# Sequence changes at a strand-rich face of a Tianweitania surface antigen domain

The target is a surface antigen domain-containing protein from Tianweitania, possibly one domain of a longer sequence. The binder covers a face built mainly of strands, with loop residues contributing at several points. Valine, leucine, alanine and glycine give this face hydrophobic and shallow patches. Serines add polar groups, and acidic residues add negative charge.

Target sequence: MSKADDVSVTTASIAGGQPADTQMISDQSTIRNAVSQADLSTLDQTGMAWTNDETGSRGAISSISEYADSGATCRKFVVSRESYNGVSLYDGDACLVNGRDWKMRAFKSM

Starting binder sequence: QSLKEILRLIKRIVKIVLKAKKKGKKDYKKIFEEVKDEVKELIRLFKEKGGMGPFIALILIATEFKNDGMDKPFLRAFKNFFTKILKQQ

Structure prediction before any mutation:
């Protein structure tokens, strides 16, 4: 269900991001893409940065570990998100589906 | 080199804070003030590395606290403390 996500958007969608849900969805996609592309042999100790020019959010991703769950390859990680609402930390979990697509399975406040 | 220094500083921060917590100190602001200088130095080191941001330091410390059983209010208090120092730098 891609969308109807925008219930009433115009005033906020570009200038401030209508709803926090829309900015969060965009930020989660950015974070998921960064996690999926991460080279775990180099990230265990320093992590990496992420930025989303669409929302203005940014932060860091670290503590990425890979595991198998019911036959799917998954990555769990910790991320910081600096947005217009301040800085928050999240535990995240994304799993590989369809051999190539990563889906965010969990994204919970620490 | 630089990575070793960063990790040693993180471990020192975590050790000091957890020891204070173990002693029954409950004023988180006071506990975190014990490591203020170490946090400042850690932020400085991350800024000097270029492509890495101080938020990586925040994540690494918060993850250590979580793995040691600290709850969400504790983690939020540390995050607020860390970001306050970061803004002052």
């Amino acid at each position: 269900m891609s969308k109807a996500d925008d219930v009433s958007v115009t005033t906020a969608s570009i200038a401030g991001g209508q709803p926090a849900d829309t900015q969060m969805i965009s930020d989660q996609s950015t974070i998921r893409n960064a996690v999926s592309q991460a080279d775990l042999s180099t990230l265990d100790q320093t992590g990496m940065a992420w930025t989303n020019d669409e929302t203005g959010s940014r932060g860091a991703i670290s503590s990425i570990s890979e595991y198998a769950d019911s036959g799917a390859t998954c990555r769990k990680f910790v991320v910081s998100r600096e947005s217009y609402n301040g800085v928050s930390l999240y535990d995240g979990d994304a799993c590989l589906v369809n051999g190539r697509d990563w889906k965010m399975r969990a994204f919970k406040s620490m | 080199q630089s990575l070793k220094e960063i990790l040693r500083l993180i471990k020192r921060i975590v050790k000091i804070v957890l020891k204070a917590k173990k002693k029954g100190k409950k004023d988180y602001k006071k506990i975190f003030e014990e490591v203020k200088d170490e946090v400042k130095e850690l932020i400085r080191l991350f800024k000097e590395k270029g492509g890495m941001g101080p938020f990586i330091a925040l994540i690494l410390i918060a993850t250590e606290f979580k793995n040691d059983g600290m709850d969400k209010p504790f983690l939020r208090a540390f995050k607020n403390f860390f970001t306050k120092i970061l803004k002052q730098q």

The binder is an 89-residue helical minibinder. In the starting model, helix 3 supplies Phe55, Ile56, Leu58, Ile59 and Lys66, and helix 4 supplies Lys72, Leu75, Lys79 and Thr83. Ile59 lies against the target's Ala60, Ile61, Ser62, Val78, Val79 and Ser80, while Lys66 forms a salt bridge with the target's Asp91.

All structures here are computed, and the effect of each sequence change is inferred from how a structure prediction model judges the interface, not from measurement. Each mutant is compared with the parent sequence, meaning the best design so far.

## Helix 3 near Ser62 and helix 4 near Met110

The first mutant carries the swap Leu60 to Ala, on helix 3, and is predicted to impair binding strongly. Leu60 only grazes the target's Gln45, Ser62 and Ser63, and the model cannot place Ala60 with confidence. The smaller side chain probably offers too little surface here. The parent sequence is unchanged.

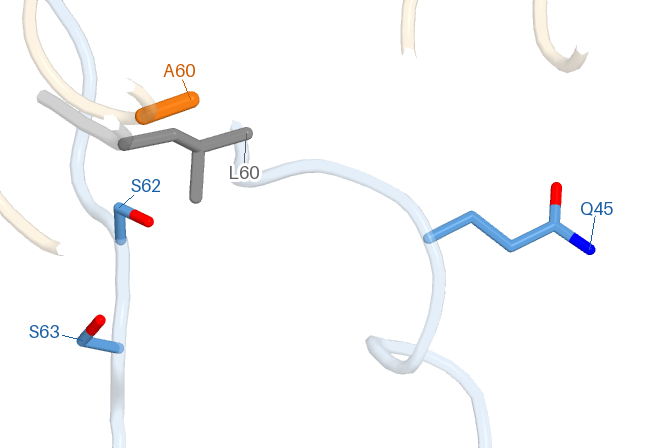
Close-up of Leu60 to Ala, with the old side chain in gray, the new one in orange and the target's Gln45, Ser62 and Ser63 in blue. Throughout, dashed lines are the polar contacts of just the one model drawn; the description keeps to bonds found in a majority of the models.

On helix 4, the swap Lys72 to Ser comes out behind in the prediction. The lysine side chain hydrogen-bonds to the backbone of the target's Ser109 and rests against Met110; the serine keeps only a faint contact with Met110. Serine is probably too short to replace the lysine. Lys72 stays.

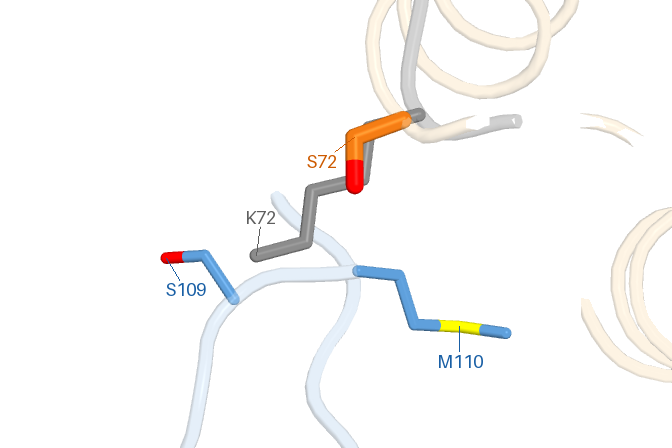
Close-up of Lys72 to Ser beside the target's Ser109 and Met110.

The next mutant returns to helix 3 with Leu60 to Ile, and is computed to be unfavorable. Of the leucine's three light contacts, only the one with the target's Ser62 remains. Because isoleucine is as large and as hydrophobic as leucine, the different branching may be what matters. Leu60 is kept.

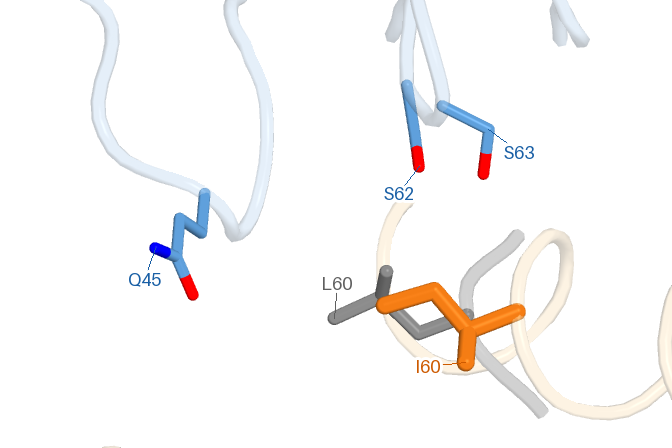
Close-up of Leu60 to Ile near the target's Gln45, Ser62 and Ser63.

With Leu75 to Ile on helix 4, the mutant is predicted to improve binding. The swapped residue itself loses ground, since its contact with the target's Met110 becomes slight. Its neighbor Arg76, however, gains hydrogen bonds to the target's Ser109 and to the backbone of Met110, which may account for the gain. Ile75 joins the parent sequence.

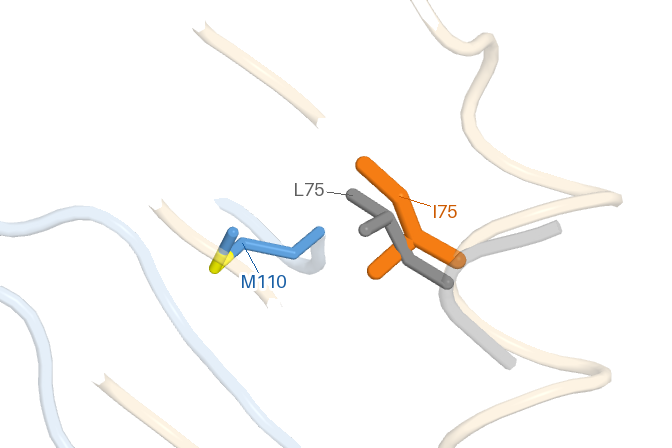
Close-up of Leu75 to Ile beside the target's Met110.

## The middle of helix 3

Ile59 to Leu is computed to be favorable, and Leu59 enters the parent sequence. Both side chains lie against the target's Ala60, Val78, Val79 and Ser80; the swap trades contact with Ser62 for contact with Ile61. Elsewhere, Lys66 loses its contact with Met110 and Arg76 its hydrogen bond to the Met110 backbone. These changes do not clearly explain the improvement.

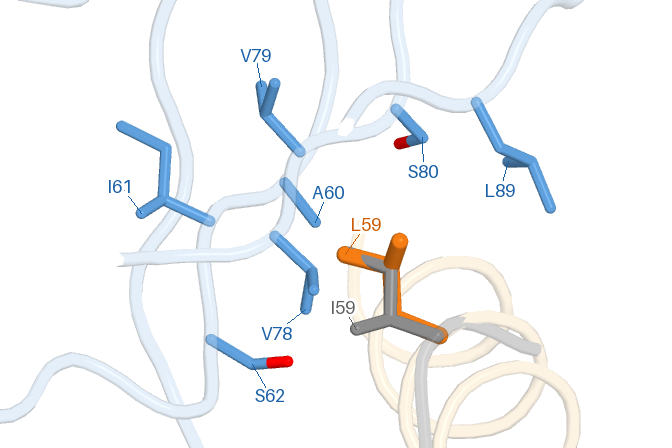
Close-up of Ile59 to Leu among the target's Ala60, Ile61, Ser62, Val78, Val79, Ser80 and Leu89.

Nearby on the same helix, the swap Ile56 to Tyr falls far behind in the prediction. Ile56 sits against the target's Thr46 and Gly47. Tyr56 gains hydrogen bonds to the backbone of Gln45 and Thr46 and touches Ser62, but gives up Gly47. Binder residue Phe55 also gains contact with Glu82, while Lys79 loses Leu89. The larger aromatic side chain is probably a poor fit despite its new hydrogen bonds. Ile56 remains.

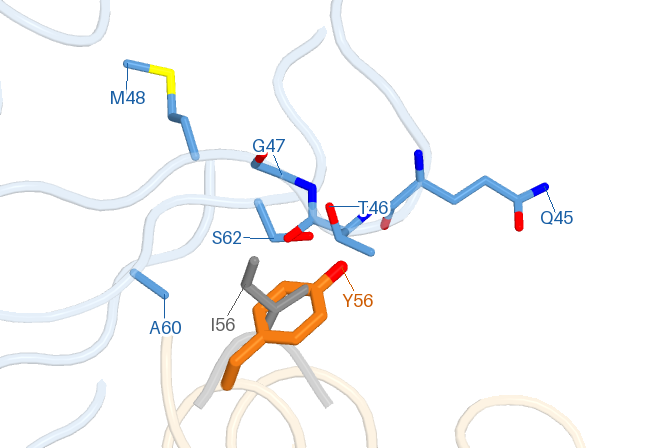
Close-up of Ile56 to Tyr near the target's Gln45, Thr46, Gly47, Met48, Ala60 and Ser62.

## From helix 1 to the Val87 strand

On helix 1, the mutant with Leu7 to Phe comes out ahead in the prediction. Leu7 just reaches the target's Gln45, whereas Phe7 lies firmly against it. The larger aromatic side chain probably covers this residue better. Phe7 is carried forward.

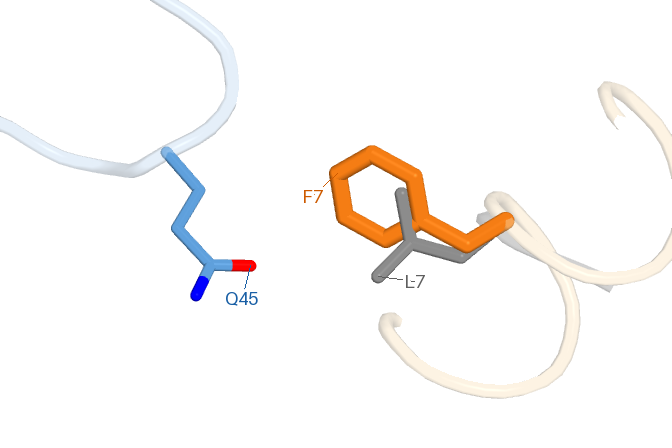
Close-up of Leu7 to Phe beside the target's Gln45.

Thr63 to Val, on helix 3, is predicted to leave binding about the same. The threonine's light contacts with the target's Ser63, Val78 and Met110 give way to a closer one with Val78. Ile56 gains Met48 and Leu60 gains Thr46, but Lys66 loses some of its contact with Asp91. Gains and losses may cancel. The parent sequence keeps Thr63.

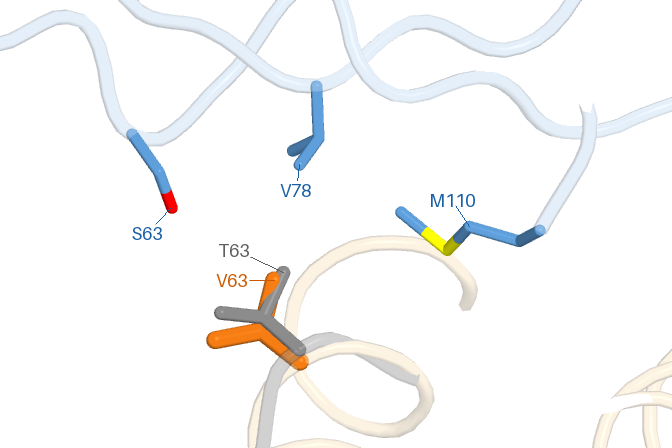
Close-up of Thr63 to Val near the target's Ser63, Val78 and Met110.

The helix 4 swap Thr83 to Asn is computed to be strongly unfavorable. Thr83 sits against the target's Val87, and Asn83 hardly meets it. Binder residue Ile56 also exchanges Gly47 for Ala60, and Phe55 gains Glu82. Asparagine's more polar side chain probably suits a valine less well than threonine does. Thr83 is retained.

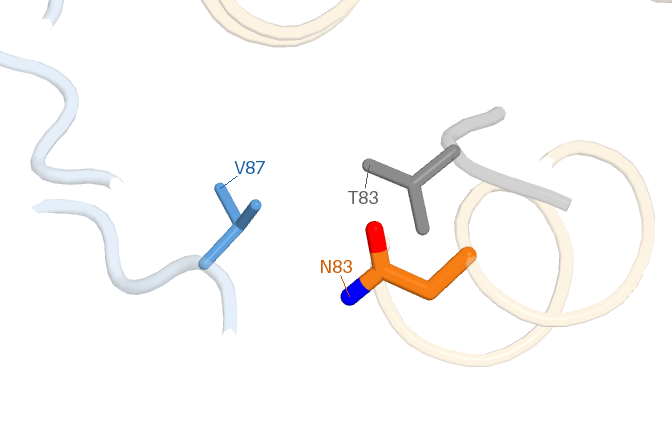
Close-up of Thr83 to Asn beside the target's Val87.

When Met52 to Phe is introduced on helix 3, the prediction is for impaired binding. Met52 touches the target's Ala49, Arg58 and Gly59; Phe52 keeps Ala49, adds Met48 and loses the other two. The rigid aromatic ring may adapt less well than the flexible methionine. Met52 stays in place.

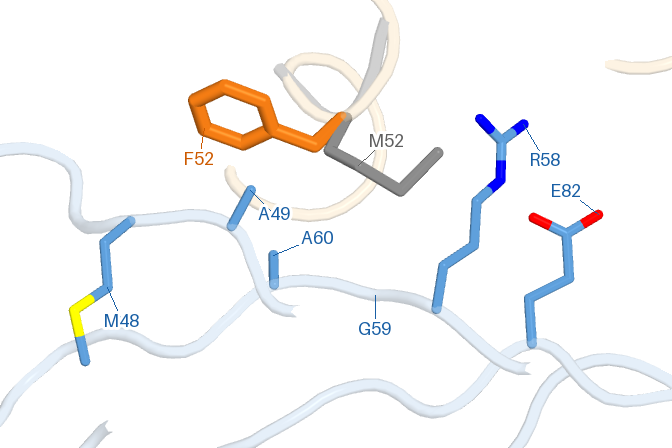
Close-up of Met52 to Phe near the target's Met48, Ala49, Arg58, Gly59, Ala60 and Glu82.

Lys79 to Thr, on helix 4, is predicted to make no clear difference. The lysine side chain hydrogen-bonds to the backbone of the target's Val87 and also contacts Val87 and Leu89. Threonine keeps only the contact with Val87, and Lys72 loses its hydrogen bond to the Ser109 backbone. The contacts alone would suggest a loss, so they do not explain this result. Lys79 is kept.

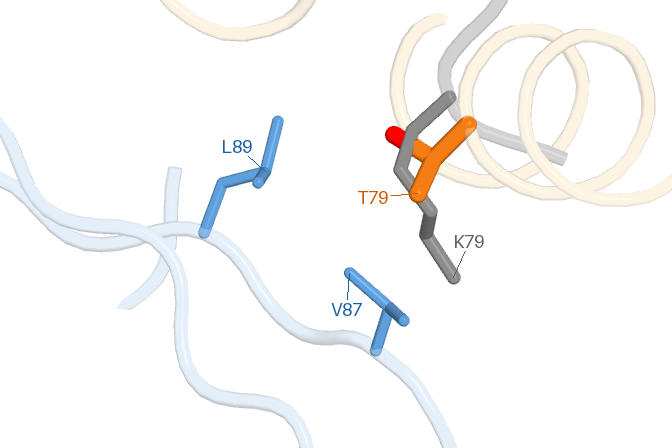
Close-up of Lys79 to Thr beside the target's Val87 and Leu89.

## Helices 2 and 3 around the serine and aspartate residues

Leu60 to Asn puts a polar side chain on helix 3, and the mutant comes out far behind in the prediction. Asn60 still brushes the target's Gln45 and Ser62, and exchanges Ser63 for Thr46. With contacts so similar, the loss of hydrophobic character is a likelier cause than lost reach. Leu60 persists.

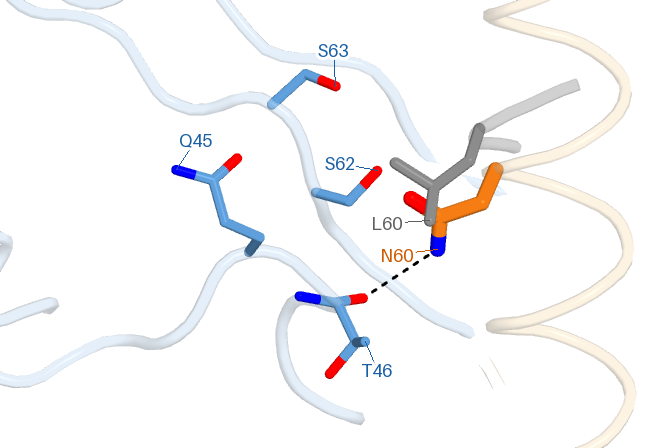
Close-up of Leu60 to Asn near the target's Gln45, Thr46, Ser62 and Ser63.

Also on helix 3, Glu64 to Ser is computed to be unfavorable. Neither side chain has a lasting contact with the target, so the interface offers no explanation. The parent sequence retains Glu64.

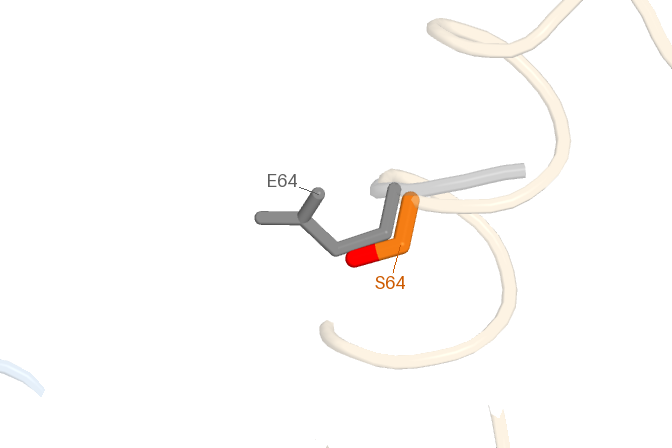
Close-up of Glu64 to Ser, with no target residue close enough to be drawn.

On helix 2, the swap Lys49 to Tyr is predicted to impair binding. Lys49 forms a salt bridge with the target's Asp44, while Tyr49 settles on no target residue. Ile56 also exchanges Gly47 for Ala60. Losing the positive charge opposite an aspartate is a probable cause. Lys49 stays.

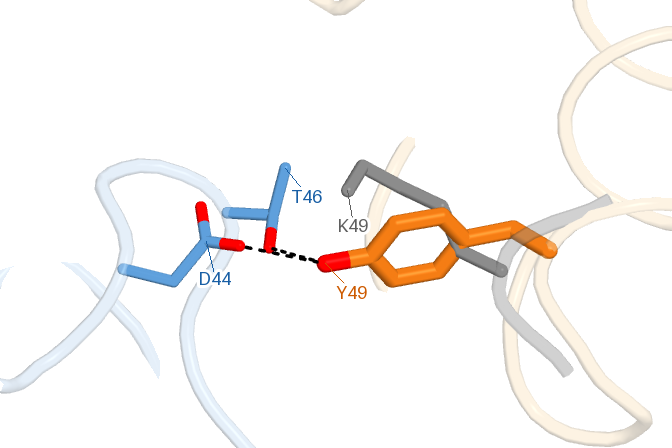
Close-up of Lys49 to Tyr near the target's Asp44 and Thr46.

Leu59 to Tyr returns to the middle of helix 3 and is predicted to impair binding severely. Leu59 touches the target's Ala60, Ile61, Ser62, Val78, Val79 and Ser80, but the model gives no trustworthy placement for Tyr59. Tyrosine is probably too large for this site. Leu59 is retained.

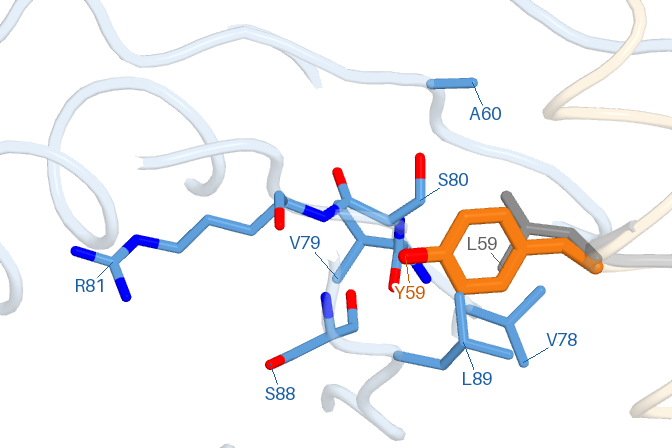
Close-up of Leu59 to Tyr, laid onto the earlier design's pose, with the target's Ala60, Val78, Val79, Ser80, Arg81, Ser88 and Leu89.

One position along, Leu60 to Val comes out far behind in the prediction. Only a slight contact with the target's Ser62 survives, although Ile56 gains Ala60. Valine is hydrophobic but smaller than leucine, which may leave this spot underfilled. Leu60 remains.

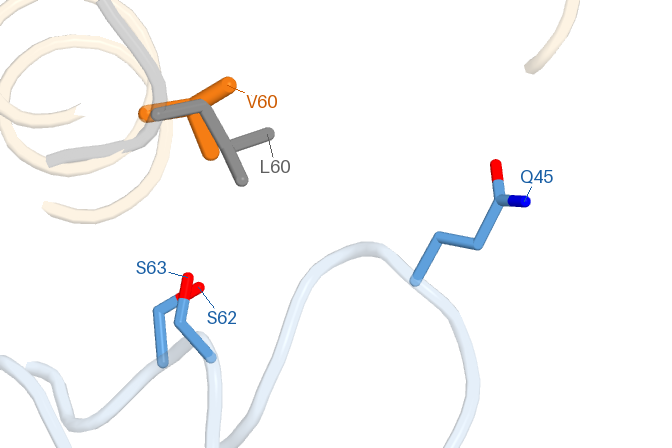
Close-up of Leu60 to Val near the target's Gln45, Ser62 and Ser63.

The helix 4 mutant with Lys79 to Tyr is computed to be strongly unfavorable. Tyr79 touches the target's Ser80, Val87 and Leu89 but lacks the lysine's hydrogen bond to the Val87 backbone. Around it, Phe55 loses Val87, Leu58 loses Leu89 and Leu59 loses Ser80, while Phe55 gains Arg58 and Ile56 gains Met48 and Ala60. Threonine also lacks that hydrogen bond without a predicted penalty, so tyrosine's bulk is the likelier problem. Lys79 stays.

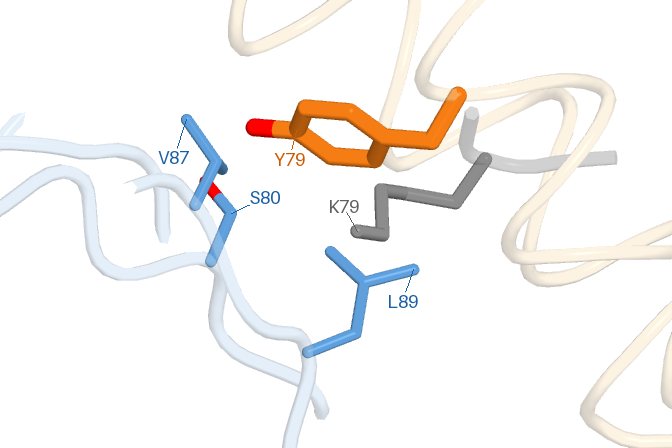
Close-up of Lys79 to Tyr near the target's Ser80, Val87 and Leu89.

For Leu59 to Ser, the prediction is a large loss in binding. The serine side chain hydrogen-bonds to Ser80 and to the backbone of Ala60 and Ser80 on the target, and its own backbone bonds to Ser62. Phe55 gains contacts with Gly59 and Glu82 and a backbone hydrogen bond to Ser80. These polar gains probably cannot replace the leucine's hydrophobic contact. Leu59 is kept.

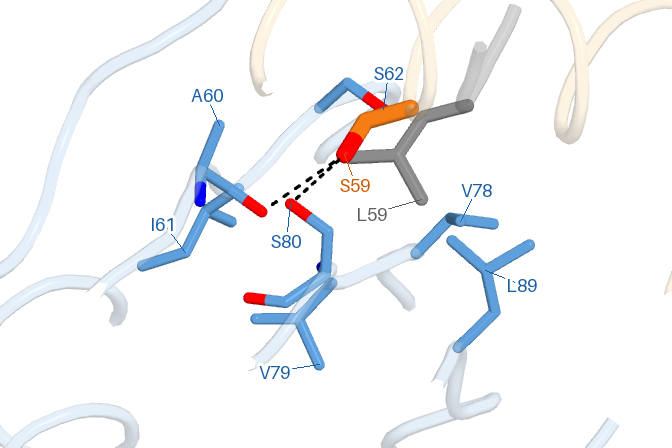
Close-up of Leu59 to Ser among the target's Ala60, Ile61, Ser62, Val78, Val79, Ser80 and Leu89.

Lys66 to Tyr, further along helix 3, is predicted to impair binding strongly. Tyr66 touches the target's Val78, Asp91 and Met110 but cannot keep the lysine's salt bridge with Asp91. Phe55 gains Arg58 and Glu82 and Leu60 gains Thr46, while Ile56 loses Gly47. The missing positive charge probably outweighs the added contacts. Lys66 is retained.

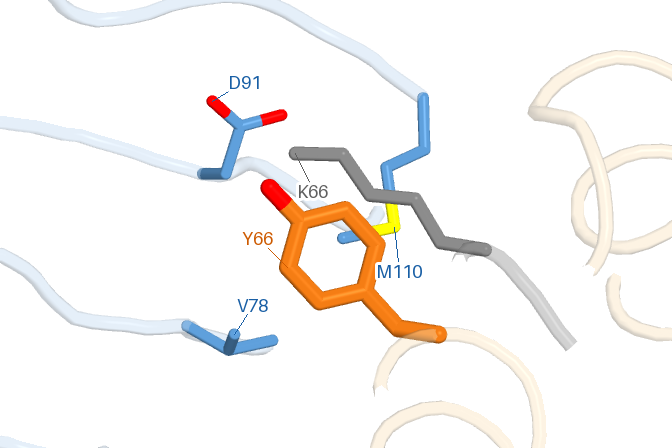
Close-up of Lys66 to Tyr near the target's Val78, Asp91 and Met110.

## The complete interface

The best design carries Leu7 to Phe, Ile59 to Leu and Leu75 to Ile. It is predicted to bind far better than the starting design, and its modelled interface is confident.

Final binder sequence: QSLKEIFRLIKRIVKIVLKAKKKGKKDYKKIFEEVKDEVKELIRLFKEKGGMGPFIALLLIATEFKNDGMDKPFIRAFKNFFTKILKQQ

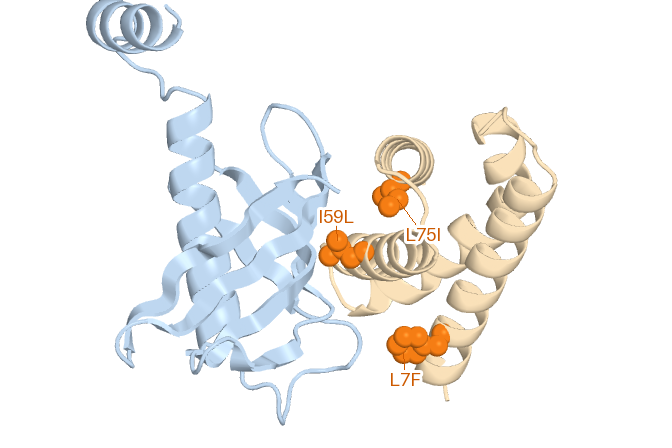
The whole final complex, with the target in pale blue, the binder in pale orange and the side chains that differ from the start as orange spheres.

## What this target wants from a binder

The predictions favor a hydrophobic center on helix 3. Position 59, facing the target's Ala60, Val78 and Val79, favors leucine over isoleucine, and tyrosine and serine both fare very badly. Position 60 also favors leucine: isoleucine is worse, and alanine, valine and asparagine are much worse, though its light contacts do not fully explain such sensitivity. Isoleucine is preferred to tyrosine at 56, and flexible methionine to phenylalanine at 52.

Around that center, the predictions favor lysine where it can meet the target's acidic residues, at 49 for Asp44 and at 66 for Asp91. Lysine also beats serine at 72, beside Ser109 and Met110. Position 79 tolerates lysine or threonine but not tyrosine, and position 83, against Val87, favors threonine over asparagine.

Phenylalanine at 7 is favored for covering Gln45, and isoleucine at 75 is favored perhaps through Arg76. Position 63 accepts threonine or valine, while glutamate is preferred to serine at 64 for reasons the contacts do not show.

The broad caution is against judging a swap by its new contacts alone. Tyrosine fares poorly at every position where it is tried, even when it gains hydrogen bonds or touches more of the target, and serine's added hydrogen bonds at 59 do not make up for a lost hydrophobic side chain.